# Reading a nanobody interface with MimD

The target is MimD, the propane 2-monooxygenase effector subunit from an unclassified Arthrobacter: MNEMVFGSGAGSSNMCGVTLMNNQNGYVVAEVMGRKPGVKLVEFPSMIRVDSTETLTFDFAEIGEELGQDFDQTDFEEIMSTHYGRMVHFDDRTMLFANPEEAAEYIGFDLMPVQP

The starting binder is a nanobody: QVQLVESGGGLVQTGGSLRLSCAASGRTSSLYEMGWFRQAPGKEREFVSSIRWISGTTFYANSVKGRFTISRDNAKNTVYLQMNSLKAEDTAVYYCAAALVDTVGPGDLRPNIYWGQGTQVTVSS

Here is the predicted structure of the unmutated complex.
Amino acid sequence: MNEMVFGSGAGSSNMCGVTLMNNQNGYVVAEVMGRKPGVKLVEFPSMIRVDSTETLTFDFAEIGEELGQDFDQTDFEEIMSTHYGRMVHFDDRTMLFANPEEAAEYIGFDLMPVQP
Amino acid sequence: QVQLVESGGGLVQTGGSLRLSCAASGRTSSLYEMGWFRQAPGKEREFVSSIRWISGTTFYANSVKGRFTISRDNAKNTVYLQMNSLKAEDTAVYYCAAALVDTVGPGDLRPNIYWGQGTQVTVSS
Repeated sequence: MNEMVFGSGAGSSNMCGVTLMNNQNGYVVAEVMGRKPGVKLVEFPSMIRVDSTETLTFDFAEIGEELGQDFDQTDFEEIMSTHYGRMVHFDDRTMLFANPEEAAEYIGFDLMPVQP
Repeated sequence: QVQLVESGGGLVQTGGSLRLSCAASGRTSSLYEMGWFRQAPGKEREFVSSIRWISGTTFYANSVKGRFTISRDNAKNTVYLQMNSLKAEDTAVYYCAAALVDTVGPGDLRPNIYWGQGTQVTVSS
């Protein structure tokens, strides 16, 4: 089994990441995220790691479009086994922060979705 | 989970005052911020004012600074908006909003936002 390789800062823990199941949904999420700048993917026999030095945003509409069907928070939770970093769950996305202070900017009215 | 009940809306002349109230009930233990938004006919809902629940820090849209004052009573889970020097452009439905932040696990947060039904404010000359 290959060890995960981080592509940034030696001796720094300024990263965040998730471990996904290697099923259809997991591969689609990994493919969508892998197109984004600074995202590293590592595939293992039974899982996929998605890691970044920046904030990861798992946009459910974007994933659903790529998957060809609706994708929601329940679907994401079913494929995510572990994570590191500060995770914030919204109805339309899940965000994962390497820096917990940045997560605080997404709480309250300024950064929460407004539902007219 | 959380219900918001607004009161205090009505018809008032330009230059007049109104005080809006919004009481939160239900599961309010993770209340983070309460405030007011408004929506005039044919326009997008816009931010008016808010208050961080624990710290008491207040925020105001530029269009209402100096005229509106937000306050809270933590014991009653109630937020107030004192609206002075009212203008025709303040005419709108005013919505109470509450932002809660639930901790669902170590390092995992779930923010939620709840809305009231709205109360009409009409400012006429």

The site has two main parts. The binder's CDR3 runs along the target strand from Arg86 to His89, while side chains from all three CDRs and the framework gather around the target loop Ile107 to Phe109.

Every structure and binding verdict here comes from computation, not experiment. Numbering is sequential along each chain, not by an antibody scheme. Each candidate mutates the baseline, the best binder so far.

## Around target Phe109 and Phe90

Problem: Is Gly35Tyr positive, negative or null for affinity?

Solution: Strongly negative, by prediction. Gly35 in CDR1 only grazes target Phe109, and tyrosine leaves no reliable binding pose. There is probably no room for a ring here.

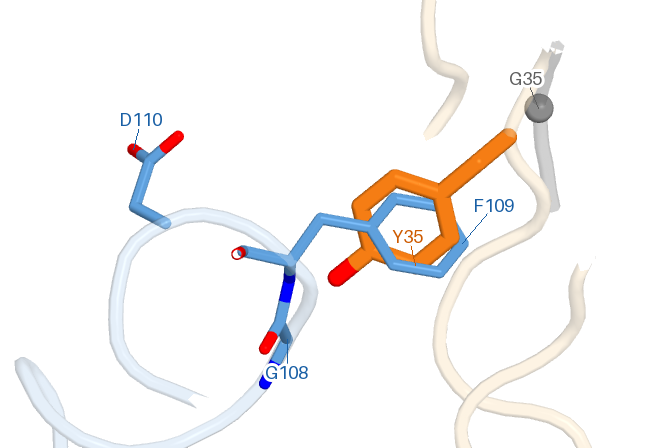
Gly35Tyr laid onto the baseline pose near target Phe109, with the old residue gray, the new orange and the target blue. Throughout, dashed lines are the polar contacts of just the one model drawn; a bond that most other predictions lack is treated as absent in the text.

Problem: Does Ala99Ile help or hurt?

Solution: It is predicted to help, and joins the baseline. Alanine in CDR3 rests against target Gly108 and Phe109; isoleucine also reaches Met112. Fuller hydrophobic packing seems to outweigh the loss of binder Glu33's hydrogen bond to the target Phe109 backbone.

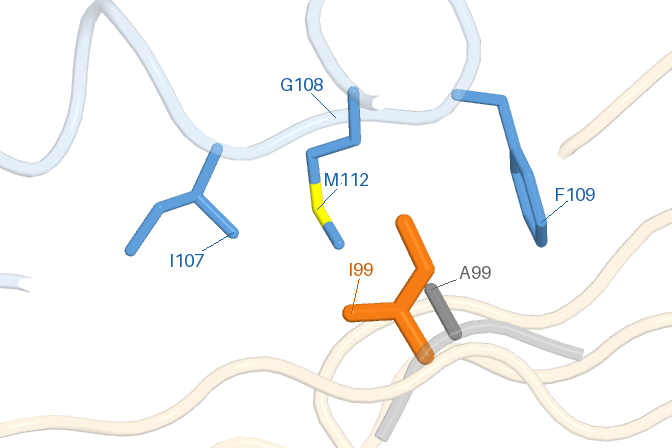
Ala99Ile beside target Gly108, Phe109 and Met112.

Problem: Does Pro111Val make the association less stable?

Solution: No, the modelled association becomes more stable, and valine is kept. This CDR3 position gives up packing on target Val88 and Met112, retains Phe90 and Ile107, and gains a backbone hydrogen bond with His89. Unlike proline, valine has a backbone NH, which plausibly improves pairing with the strand.

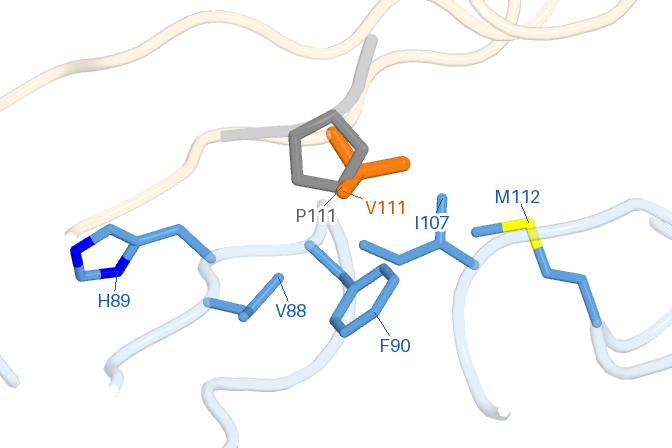
Pro111Val near target His89, Phe90 and Ile107.

Problem: Is Ser50Leu tolerated without loss of affinity?

Solution: No, predicted affinity falls sharply. Ser50 in CDR2 lies at the edge of target Phe109, and with leucine no convincing pose emerges. Crowding is the likely cause.

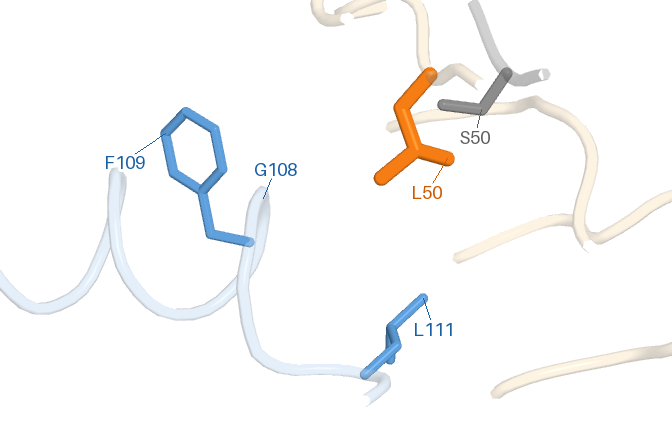
Ser50Leu near target Phe109.

Problem: Judge Ile99Ala with Arg110Lys: does binding drop?

Solution: Yes, computed binding drops steeply. Alanine keeps target Phe109 but loses Gly108. Lysine in CDR3 preserves arginine's packing on target His89 and salt bridge with Asp91, while binder Asp108 loses its hold on target Met87. The two mutations' effects cannot be separated here.

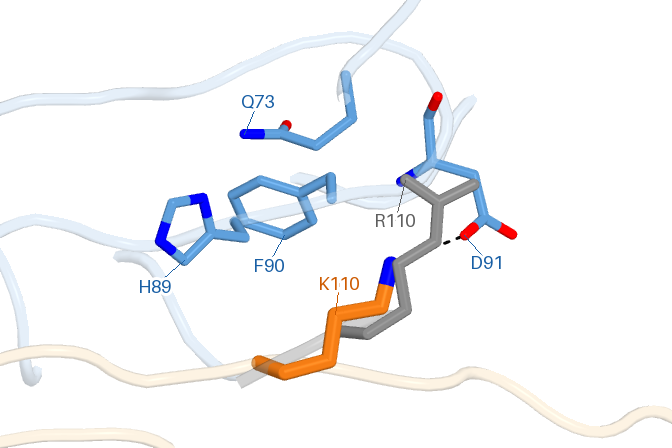
Arg110Lys near target His89 and Asp91.

Problem: Could you tell me whether Ile99Met improves affinity?

Solution: No, predicted affinity is about steady, so isoleucine stays. Methionine keeps target Gly108 and Phe109 and adds Ile107. Either sizeable hydrophobic side chain appears to fill this space adequately.

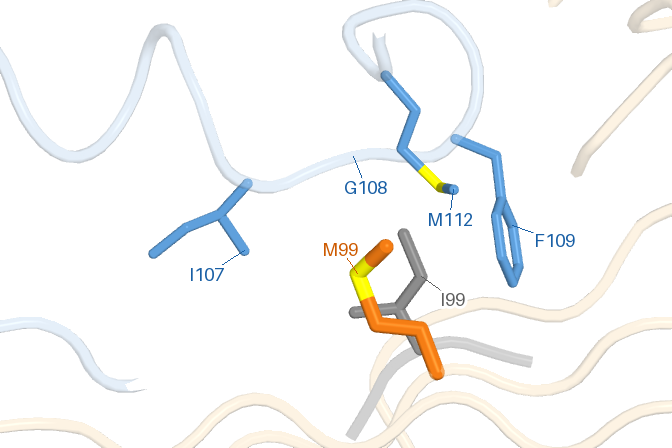
Ile99Met beside target Ile107, Gly108 and Phe109.

## The strand edge and the Ile107 loop

Problem: Rate Gly107Ala with Asp108Thr as positive, negative or null for affinity.

Solution: Positive, in the model, and both CDR3 mutations are carried forward. Alanine keeps glycine's backbone hydrogen bond to target Arg86 and adds one with Met87. Threonine still packs on Met87 but gives up aspartate's hydrogen bonds to that residue's backbone and to His83. Binder Arg110 gains a hydrogen bond to target Gln73 and packing on Phe90. The loop may sit better overall, though neither mutation can be credited alone.

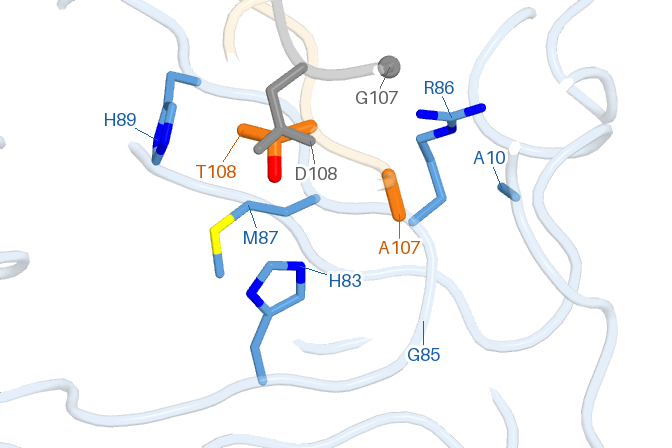
Gly107Ala and Asp108Thr along target His83, Arg86 and Met87.

Problem: Does Tyr32Arg help or hurt?

Solution: It is expected to hurt badly. Tyrosine in CDR1 leans on target Ile107; arginine instead hydrogen-bonds to the Ala104 backbone. A flexible, charged side chain seems a poor substitute for a ring on this nonpolar patch.

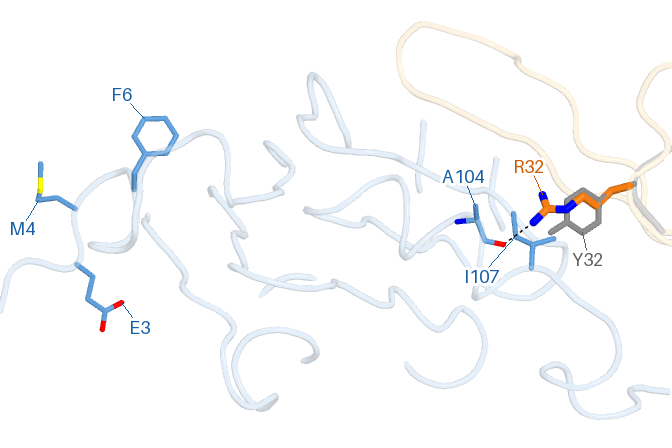
Tyr32Arg near target Ala104 and Ile107.

Problem: Does Ile99Ala by itself make the association less stable?

Solution: Yes, the predicted association weakens. Alanine retains target Phe109 but loses Gly108 and Met112. Binder Glu33 regains its hydrogen bond to the target Phe109 backbone, which again appears to be worth less than the packing.

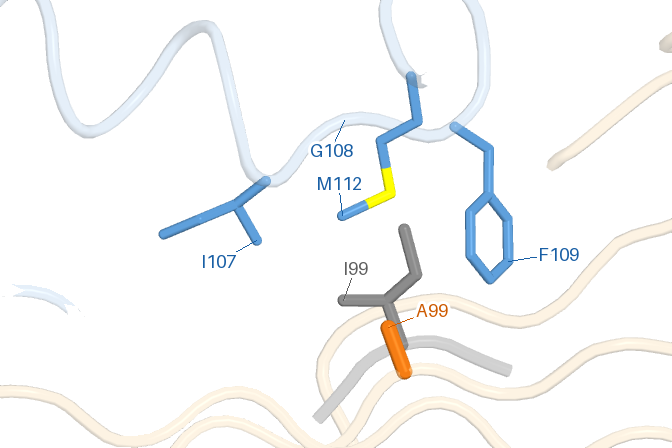
Ile99Ala beside target Gly108, Phe109 and Met112.

Problem: Is Ala97Leu with Ala98Val tolerated without loss of affinity?

Solution: No, modelled affinity is lost. At the base of CDR3, position 97 still packs on target Phe109 and position 98 still only brushes it. Binder Phe37, Ile99 and Val111 lose target Val114, Gly108 and Met112 respectively, suggesting that the combined bulk displaces neighbours.

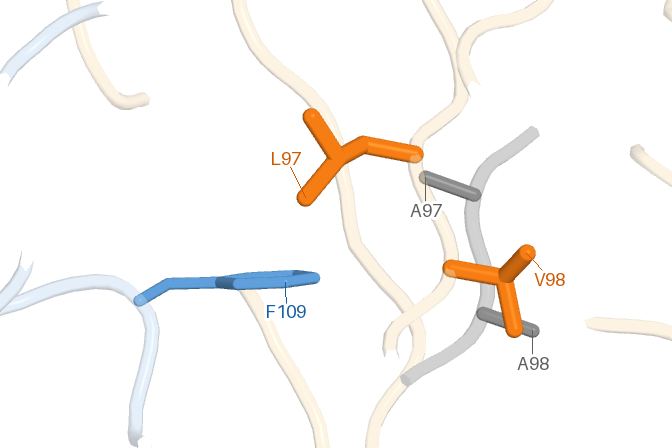
Ala97Leu and Ala98Val near target Phe109.

Problem: Judge Arg110Lys with Val111Tyr: does binding drop?

Solution: Yes, it is predicted to drop. Lysine keeps target Gln73, His89 and Asp91 but loses arginine's packing and hydrogen bond at Phe90. Tyrosine keeps valine's contacts except target Met112. Either loss could contribute.

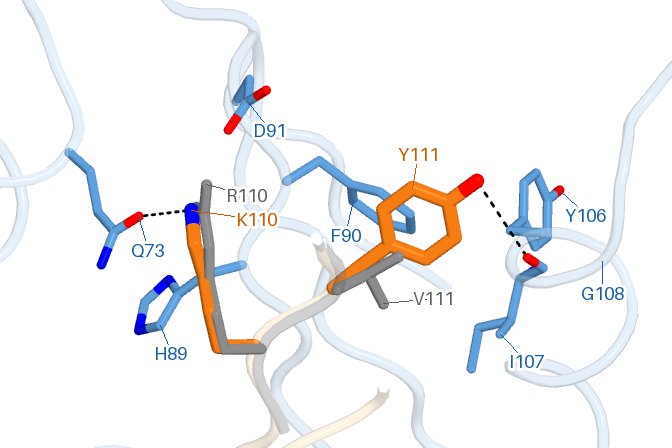
Arg110Lys and Val111Tyr near target Gln73, Phe90, Asp91 and Ile107.

Problem: Could you tell me whether Tyr32Trp improves affinity?

Solution: No, computed affinity is about unchanged, so tyrosine stays. Tryptophan keeps the packing on target Ile107, hydrogen-bonds to its backbone and reaches Ala104. Lost binder contacts with target Met112 and Val114 may offset those gains.

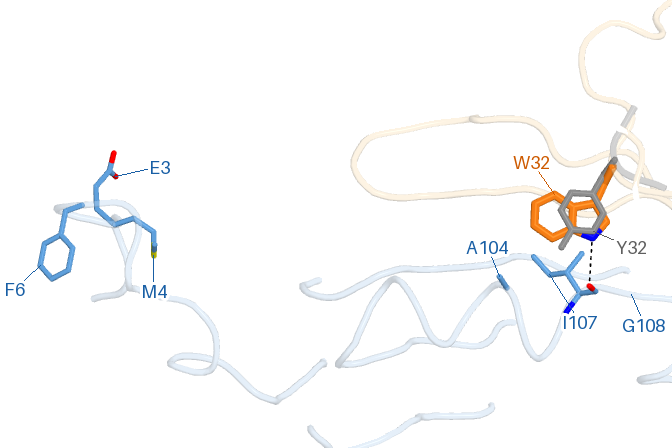
Tyr32Trp near target Ala104 and Ile107.

## Along CDR3

Problem: Rate Thr108Leu as positive, negative or null for affinity.

Solution: Strongly negative, by prediction. Leucine keeps threonine's contact with target Met87 and adds His89, but binder Arg110 loses target Gln73 and Phe90. The larger side chain may push the loop out of place.

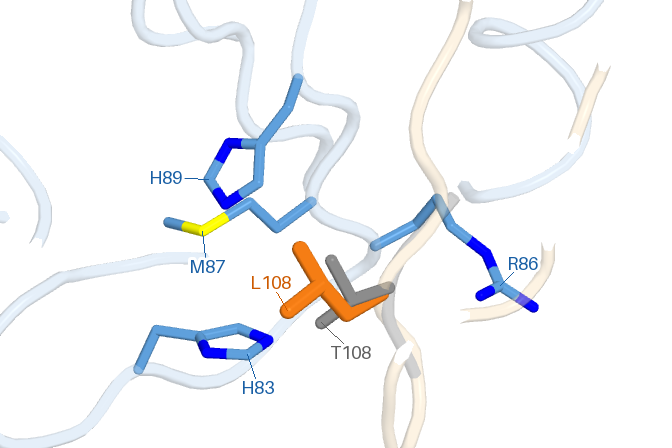
Thr108Leu beside target Met87 and His89.

Problem: Does Val101Pro help or hurt?

Solution: It hurts modelled binding severely. Both residues merely skim target Ile107, so direct contact explains little. Binder Leu109 loses target Val88, and binder Arg110 loses its hydrogen bonds to target Gln73 and Phe90. Proline's restricted backbone may reshape CDR3.

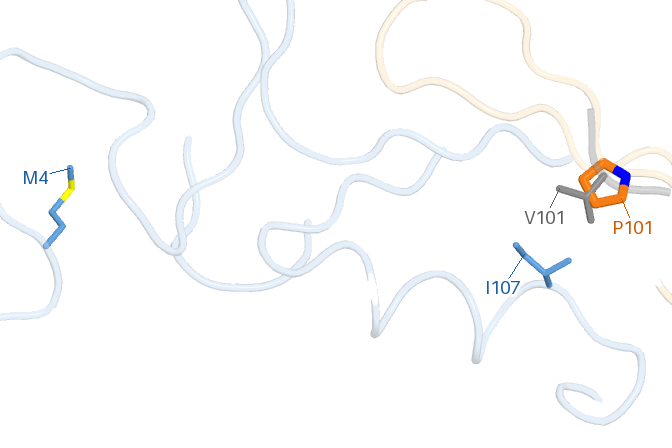
Val101Pro near target Met4 and Ile107.

Problem: Does Ala98Tyr make the association less stable?

Solution: Yes, the predicted association is much less stable. Tyrosine, like alanine, hardly meets target Phe109. Binder Arg110 loses its target Gln73 bond and Phe90 packing, and binder Val111 loses target Met112. Bulk at the loop's base probably disturbs it from a distance.

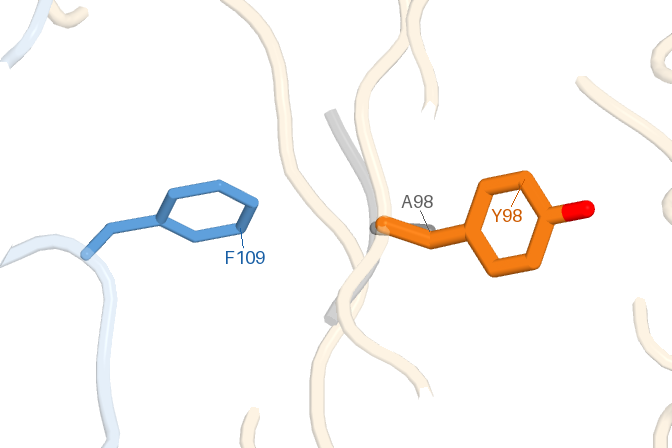
Ala98Tyr near target Phe109.

## What MimD wants from a binder

The best design carries Ala99Ile, Gly107Ala, Asp108Thr and Pro111Val, and is predicted to bind far better than the start, with a confidently modelled interface: QVQLVESGGGLVQTGGSLRLSCAASGRTSSLYEMGWFRQAPGKEREFVSSIRWISGTTFYANSVKGRFTISRDNAKNTVYLQMNSLKAEDTAVYYCAAILVDTVGPATLRVNIYWGQGTQVTVSS

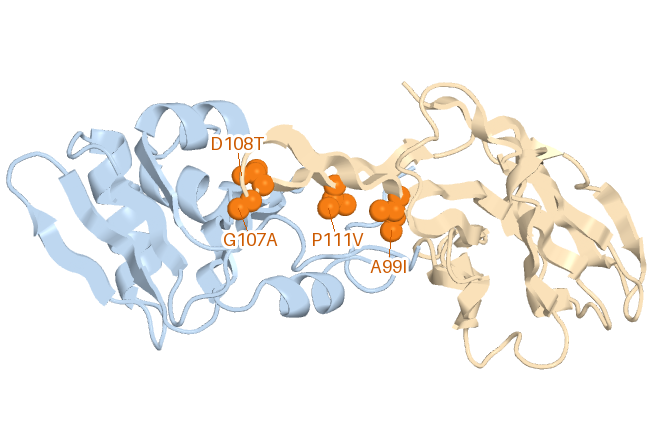
The final complex, with the target pale blue, the binder pale orange and the mutated side chains as orange spheres.

Around the target's Ile107 to Met112 loop, the predictions favor isoleucine or methionine at binder position 99 and tyrosine or tryptophan at 32. Binder Glu33, Phe37 and Phe47 help enclose target Phe109, while nearby Gly35, Ser50, Ala97 and Ala98 seem best left small.

Along the target's Arg86 to His89 strand, they favor backbone pairing through binder Ala107, Leu109 and Val111, with compact Thr108 between. Binder Arg110 links target Gln73, Phe90 and Asp91, and several poorer candidates disturb those contacts; lysine there is tested only alongside other mutations.

The predictions argue against arginine at binder position 32, alanine at 99, proline at 101 or 111, leucine at 108, and added bulk in the tight spaces around target Phe109.